# A nanobody against a DUF2004 domain-containing protein

The nanobody covers a surface of this DUF2004 domain-containing protein where helices, strands and loops meet, mixing hydrophobic and charged side chains. Every structure and binding verdict here comes from computation, not experiment.

Target: MINNLSIVENIEEAETQALHFGLDVTGMDPDSVIMKVNEYIVLNAITKPVPETNSIQIELSDILTLRNEITDFIAEYRVLNILAGESKRYIVLCKLEDEHNDSYDLLFYVLDDNNNLELLTADEWPDVEKLYEEQV

Starting nanobody: EVQLVESGGGLVQAGESLRLSCAASGSVEDILFMGWYRQPPGKQREGVAAINPPGGKEYAESVKGRFAISKANAKNTVYLQMNSLRPEDTAVYYCKVATTEGDYWGQGTQVTVSS

The predicted pose of the binder on its target:
Amino acid sequence: MINNLSIVENIEEAETQALHFGLDVTGMDPDSVIMKVNEYIVLNAITKPVPETNSIQIELSDILTLRNEITDFIAEYRVLNILAGESKRYIVLCKLEDEHNDSYDLLFYVLDDNNNLELLTADEWPDVEKLYEEQV
Amino acid sequence: EVQLVESGGGLVQAGESLRLSCAASGSVEDILFMGWYRQPPGKQREGVAAINPPGGKEYAESVKGRFAISKANAKNTVYLQMNSLRPEDTAVYYCKVATTEGDYWGQGTQVTVSS
């Protein structure tokens, strides 16, 4: 399954996506909400490895080459964790070029049975945060 | 409506430099990012460099340290400085401006690097 994120064009779409992803837009004017949601979508729109192969198993510490479906940029990411929830698996990535920095962003995704990456929904975050903390 | 005009392409020898320019016409609102993409012969178009409104930059691994993206906000213009060019940099280079209303693309400019 391919991750089909799309830029939102109006406040109704933006509020719907903010609620869906768990983005806090409290007190923001409509244009700012639209920009925040679209900046989030652009940053997080990575998908399955390039080139795509159905035989590739994703394992801890792998380096994945992923395409951002909005920007078409291709970059390398390190698999830091694979988290097993009750019905879903989650993957934690960092951009490979950042992995030796004192700090770097962690990217969290649902990993489906076809190795597609999908953004977490608001409802998924509490479980994922708990699973991640247990891996310490 | 935004129209993009690219310039600066050409034929050069390996090791030389080129600077691409892309000027956007009209009122450009709600820009998400601006960037350069390239399509090598017989290959898919790929991202080369992008810059966002605060000035954050991203580069393809193959061009890091050799290419530099910049912008001139007052002129609605984005630049790509390409140093230490290699034959594998040969491609049609396209400017892109992504906005909340949609993406705008230039017509492309040919860059050919001979060995």

Numbering is sequential along each chain, with no antibody scheme. All mutations are in the nanobody, and each mutant is compared with the template, the best design so far.

## 1. Positions 32, 59 and 99

Can a mutant with L to P at position 32, Y to D at 59 and T to L at 99 out-bind the template? No, it is predicted to fall short.

In the template, CDR1's L32 rests against target I7, M35 and N38, while Y59 and T99 only graze the target. The mutant cannot be placed reliably. Proline may distort CDR1, but no mutation is isolated.

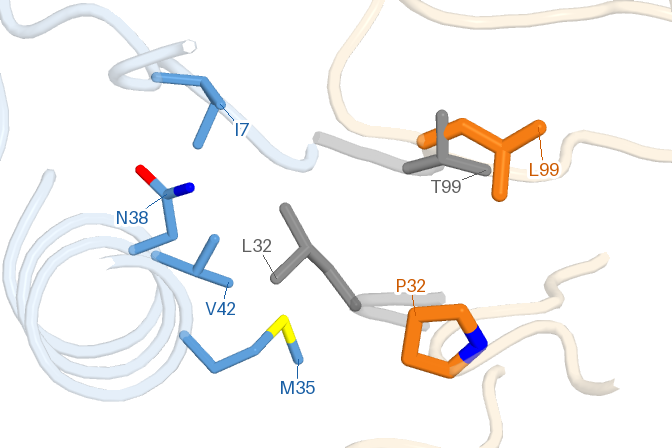
L to P at 32 and T to L at 99, overlaid on the template's pose near target I7, M35 and N38, with old side chains gray, new ones orange and target residues blue. Each close-up shows one of several predicted models, with close polar atoms joined by dashes; the text goes by what most predictions agree on, which may be fewer bonds.

## 2. Positions 58 and 59

Should E to S at position 58 with Y to F at 59 be avoided? Yes, predicted binding drops.

CDR2's E58 lies against target F73 and forms a salt bridge with target K95. Serine is short and uncharged, so it probably does neither, though the mutant's pose is too uncertain to tell.

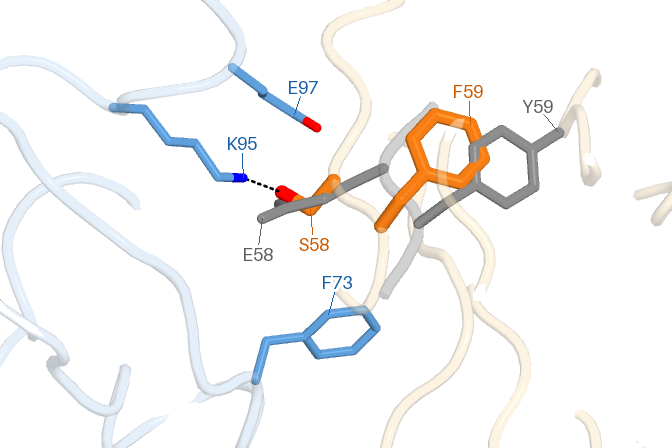
E to S at 58 and Y to F at 59, with target F73, K95 and E97.

## 3. Positions 100 and 101

Gain, loss or no change from T to I at position 100 with E to R at 101? A predicted gain, making this the template.

In CDR3, T100 touches target I34, whereas the larger, nonpolar I100 also reaches E9 and M35. R101 brushes target E9, replacing a distant acid with a complementary charge. Either could help. Elsewhere, nanobody D30 leaves target M35, and nanobody K64 packs against target E97.

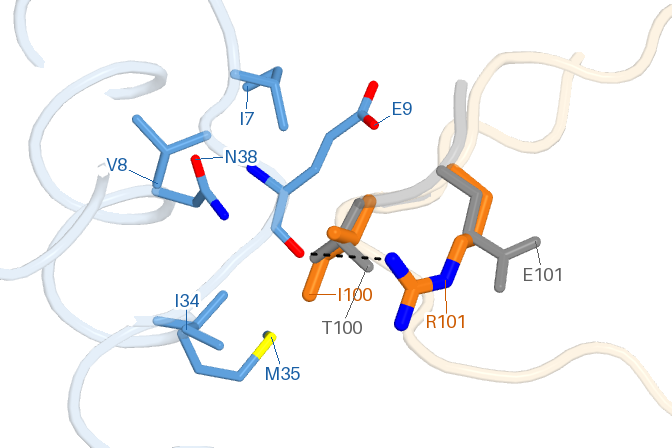
T to I at 100 and E to R at 101, with target E9, I34 and M35.

## 4. Positions 32 and 59

True or false: L to I at position 32 with Y to S at 59 would favor binding. False; the pair is predicted to disfavor it.

No dependable pose emerges. Isoleucine branches nearer the backbone and may fit L32's site on target I7, M35 and N38 poorly, although losing the ring at 59 could also matter.

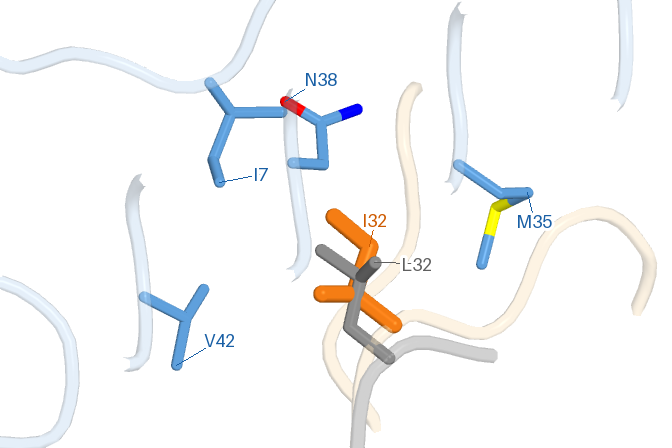
L to I at 32, with target I7, M35 and N38.

## 5. Position 56

Can the mutant with G to V at position 56 out-bind the template? Yes, it is predicted to, and it becomes the template.

Neither residue touches the target consistently, so contacts do not explain this. Valine might stiffen CDR2.

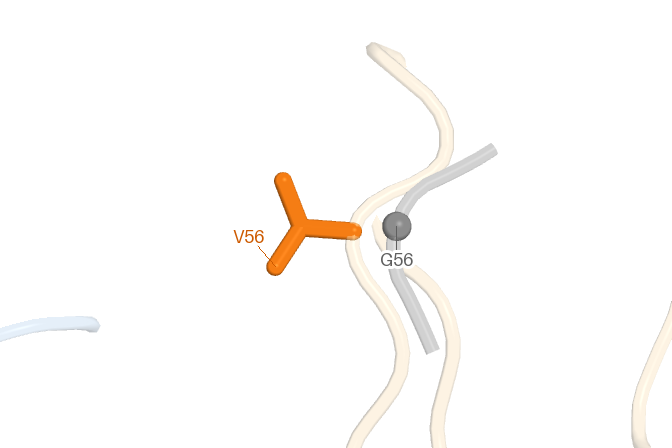
G to V at 56, with no target residue close enough to draw.

## 6. Positions 30 and 100

Should D to R at position 30 with I to V at 100 be avoided? No, the pair boosts predicted binding and is carried forward.

CDR1's D30 has no lasting contact, but R30 forms a salt bridge with target D31 and lies along M35. The smaller V100 gives up target M35 while keeping E9 and I34. The new charge pairing is a plausible, though unisolated, cause.

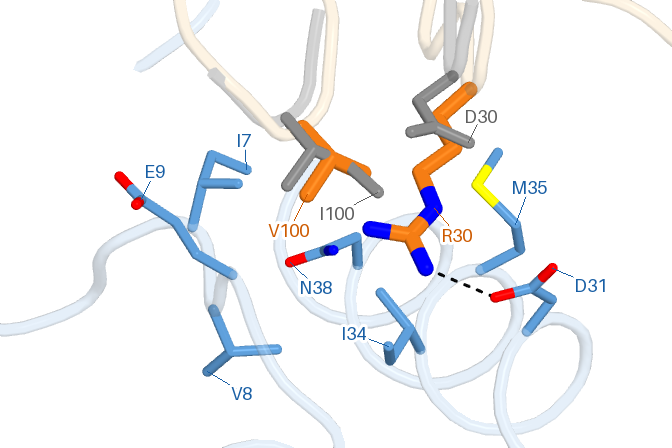
D to R at 30 and I to V at 100, with target E9, D31, I34 and M35.

## 7. Position 33

Gain, loss or no change from F to Q at position 33? A predicted loss.

The ring of CDR1's F33 covers target V42 and T71. Polar glutamine merely skims T71, probably leaving hydrophobic V42 without a partner.

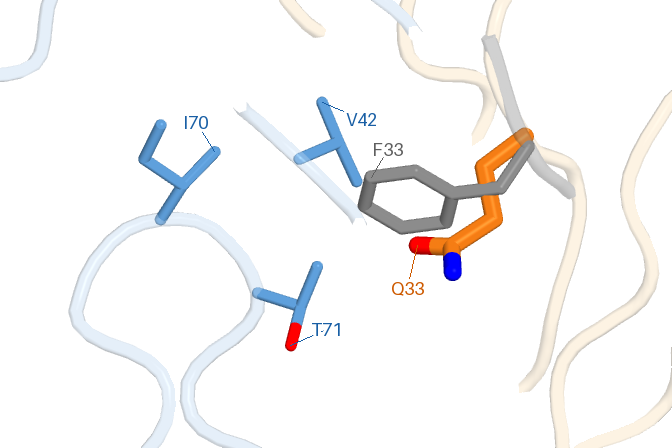
F to Q at 33, with target V42, I70 and T71.

## 8. Positions 33 and 53

True or false: F to Q at position 33 with P to S at 53 would favor binding. False; modelled binding weakens.

Q33 again lacks F33's hold on target V42. In CDR2, S53 gains faint contact with target M35 and E39, and neighboring P54 settles against E39, apparently too little to compensate.

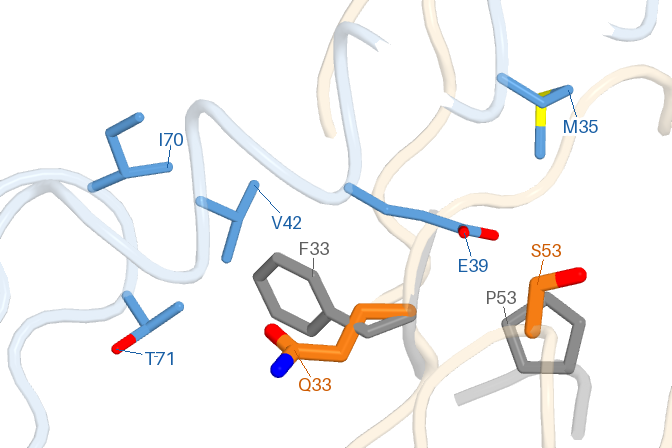
F to Q at 33 and P to S at 53, with target M35, E39, V42 and T71.

## 9. Positions 58 and 96

Can a mutant with E to K at position 58 and K to F at 96 out-bind the template? No, it is predicted to fall far short.

Its placement is unreliable. Lysine at 58 would put a positive charge beside target K95, likely turning attraction into repulsion. Replacing CDR3's K96, which only grazes target I70, may contribute too.

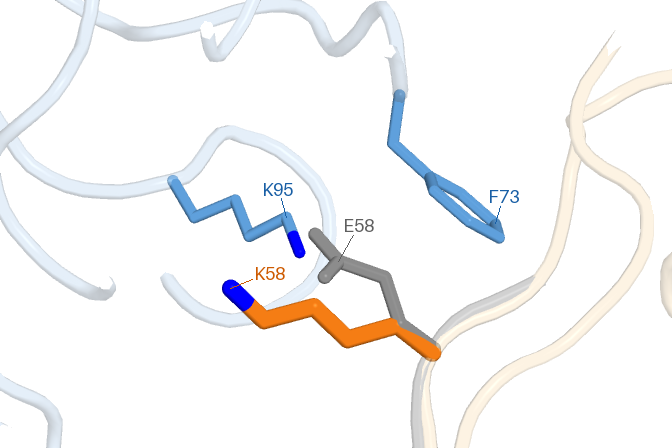
E to K at 58, overlaid on the template's pose near target F73 and K95.

## 10. Position 58

Should E to D at position 58 be avoided? Yes, computed binding drops.

D58 keeps both the contact with target F73 and the salt bridge to K95, so the contacts offer no explanation. Glutamate's extra length may allow better geometry.

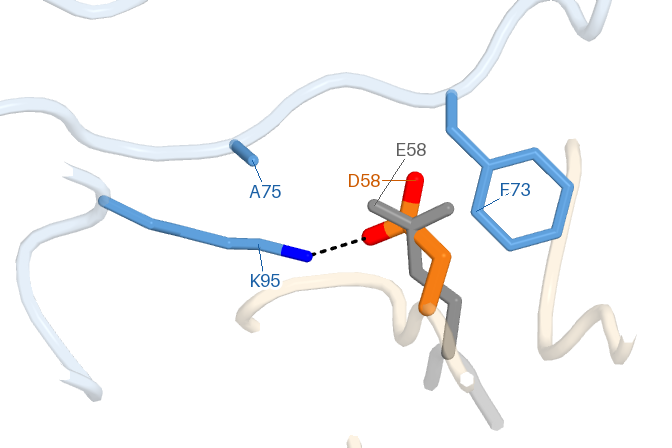
E to D at 58, with target F73, A75 and K95.

## 11. Position 32

Gain, loss or no change from L to V at position 32? A loss, by prediction.

V32 keeps target I7 and N38 but misses M35, suggesting that leucine's reach matters. Nanobody V100 also loses target I34, and nanobody E61 comes near the like-charged target E97.

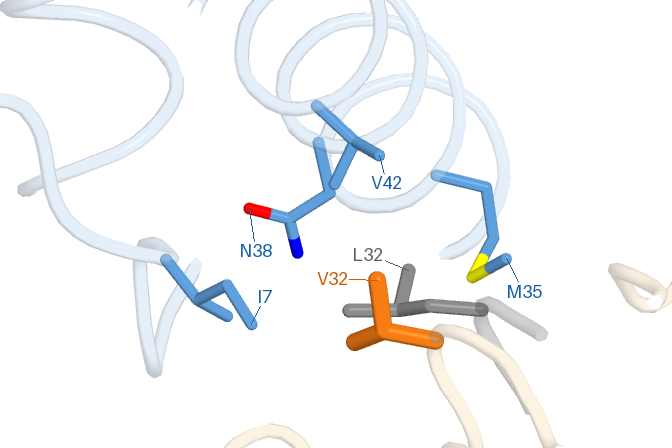
L to V at 32, with target I7, M35 and N38.

## 12. Positions 50 and 96

True or false: A to Y at position 50 with K to Y at 96 would favor binding. False; binding is expected to suffer.

CDR2's A50 sits against target F73. Y50 touches T71 as well, but nanobody E58 loses F73, perhaps crowded out by the ring. Y96 lacks K96's light touch on target I70.

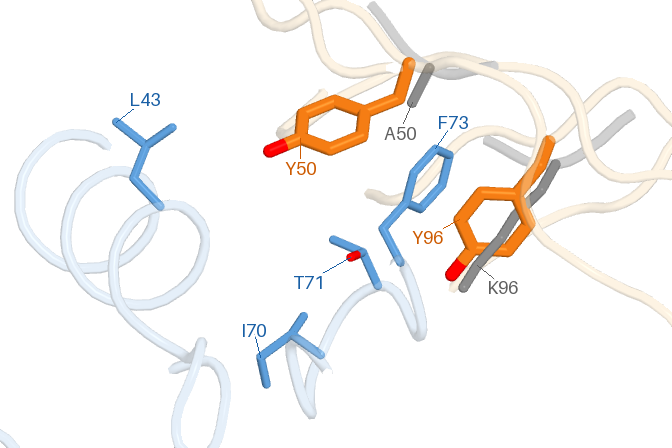
A to Y at 50 and K to Y at 96, with target I70, T71 and F73.

## 13. Positions 33, 52 and 98

Can a mutant with F to Q at position 33, N to T at 52 and A to L at 98 out-bind the template? Yes, the prediction says it can, and all three are carried forward.

Q33 again gives up target V42, but CDR3's L98 now reaches it, which A98 does not. Position 52 stays clear of the target. Since Q33 alone is unfavorable, leucine plausibly takes over phenylalanine's job, though an indirect effect of T52 remains possible.

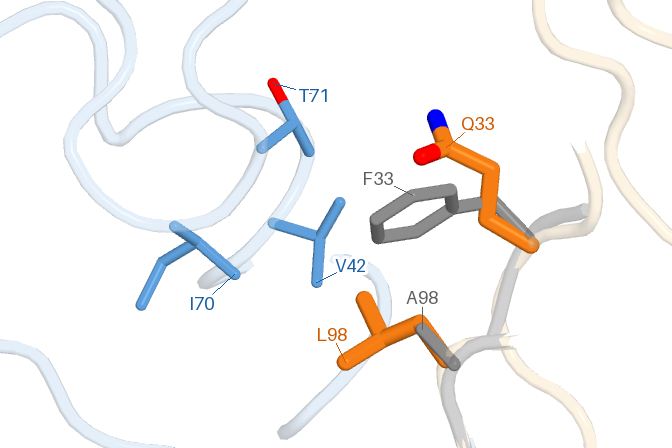
F to Q at 33 and A to L at 98, with target V42, I70 and T71.

## 14. Positions 50 and 59

Should A to V at position 50 with Y to M at 59 be avoided? Yes, predicted binding declines.

V50 still meets target F73, and M59 keeps tyrosine's glancing contact there while also brushing target E97. These similar contacts leave the decline unexplained, though position 50 may have little spare room.

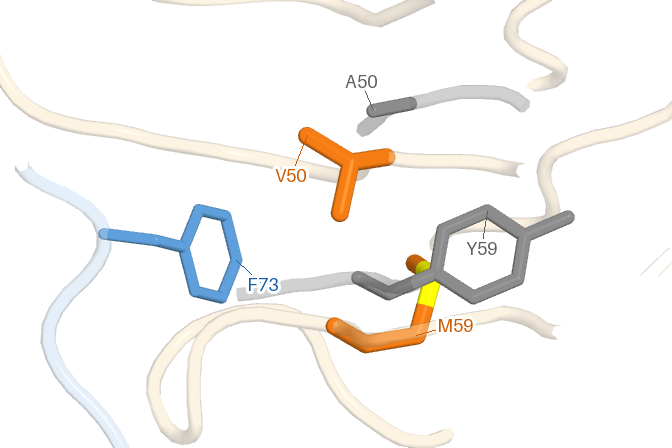
A to V at 50 and Y to M at 59, with target F73.

## 15. Positions 30 and 58

Gain, loss or no change from R to G at position 30 with E to L at 58? A large predicted loss.

No trustworthy pose remains. Glycine cannot supply R30's salt bridge to target D31 or its contact with M35. Leucine removes the acid at 58, which in this template touches target F73 without a steady bridge to K95. Either mutation could be responsible.

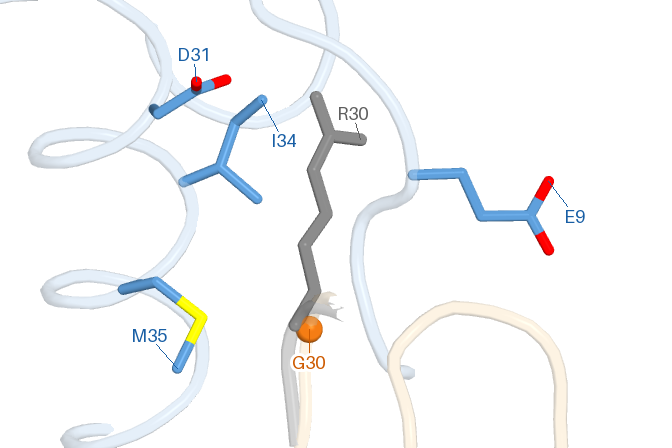
R to G at 30, with target D31, I34 and M35.

## What this target wants

The best design is mutant 13, predicted to bind far better than the start, with a moderately confident interface.

Final nanobody: EVQLVESGGGLVQAGESLRLSCAASGSVERILQMGWYRQPPGKQREGVAAITPPGVKEYAESVKGRFAISKANAKNTVYLQMNSLRPEDTAVYYCKVLTVRGDYWGQGTQVTVSS

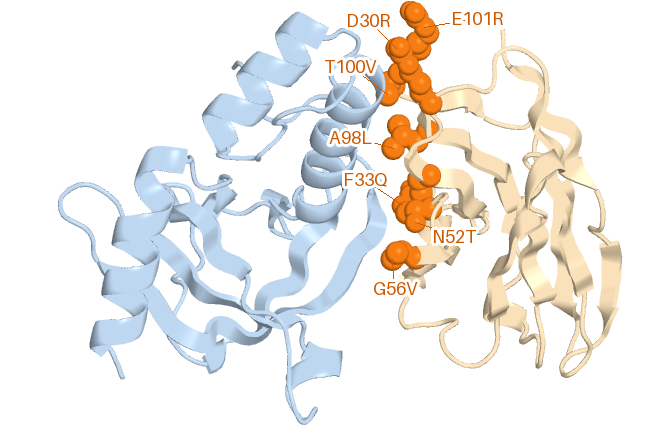
The final complex, with the target pale blue, the nanobody pale orange and side chains that differ from the start as orange spheres.

On the helical side, the predictions favor arginine at nanobody position 30 for target D31 and M35, and leucine at 32 for target I7, M35 and N38. Target V42 appears to need a sizable hydrophobic partner, either F33 or L98.

Around target F73, they favor small A50 and full-length E58. Two unmutated framework residues complete the interface: Y37 touches F73 and hydrogen-bonds to the backbone of target T71, while K64 pairs with target E97. V56 is favored without any evident contact, and T52, V100 and R101 arrive only in combinations.

The predictions argue against shortening L32 or E58 and against leaving target V42 uncovered. Enlarging A50, removing the acid at 58, and replacing Y59 or K96 also look unpromising, though each is tested only alongside other mutations.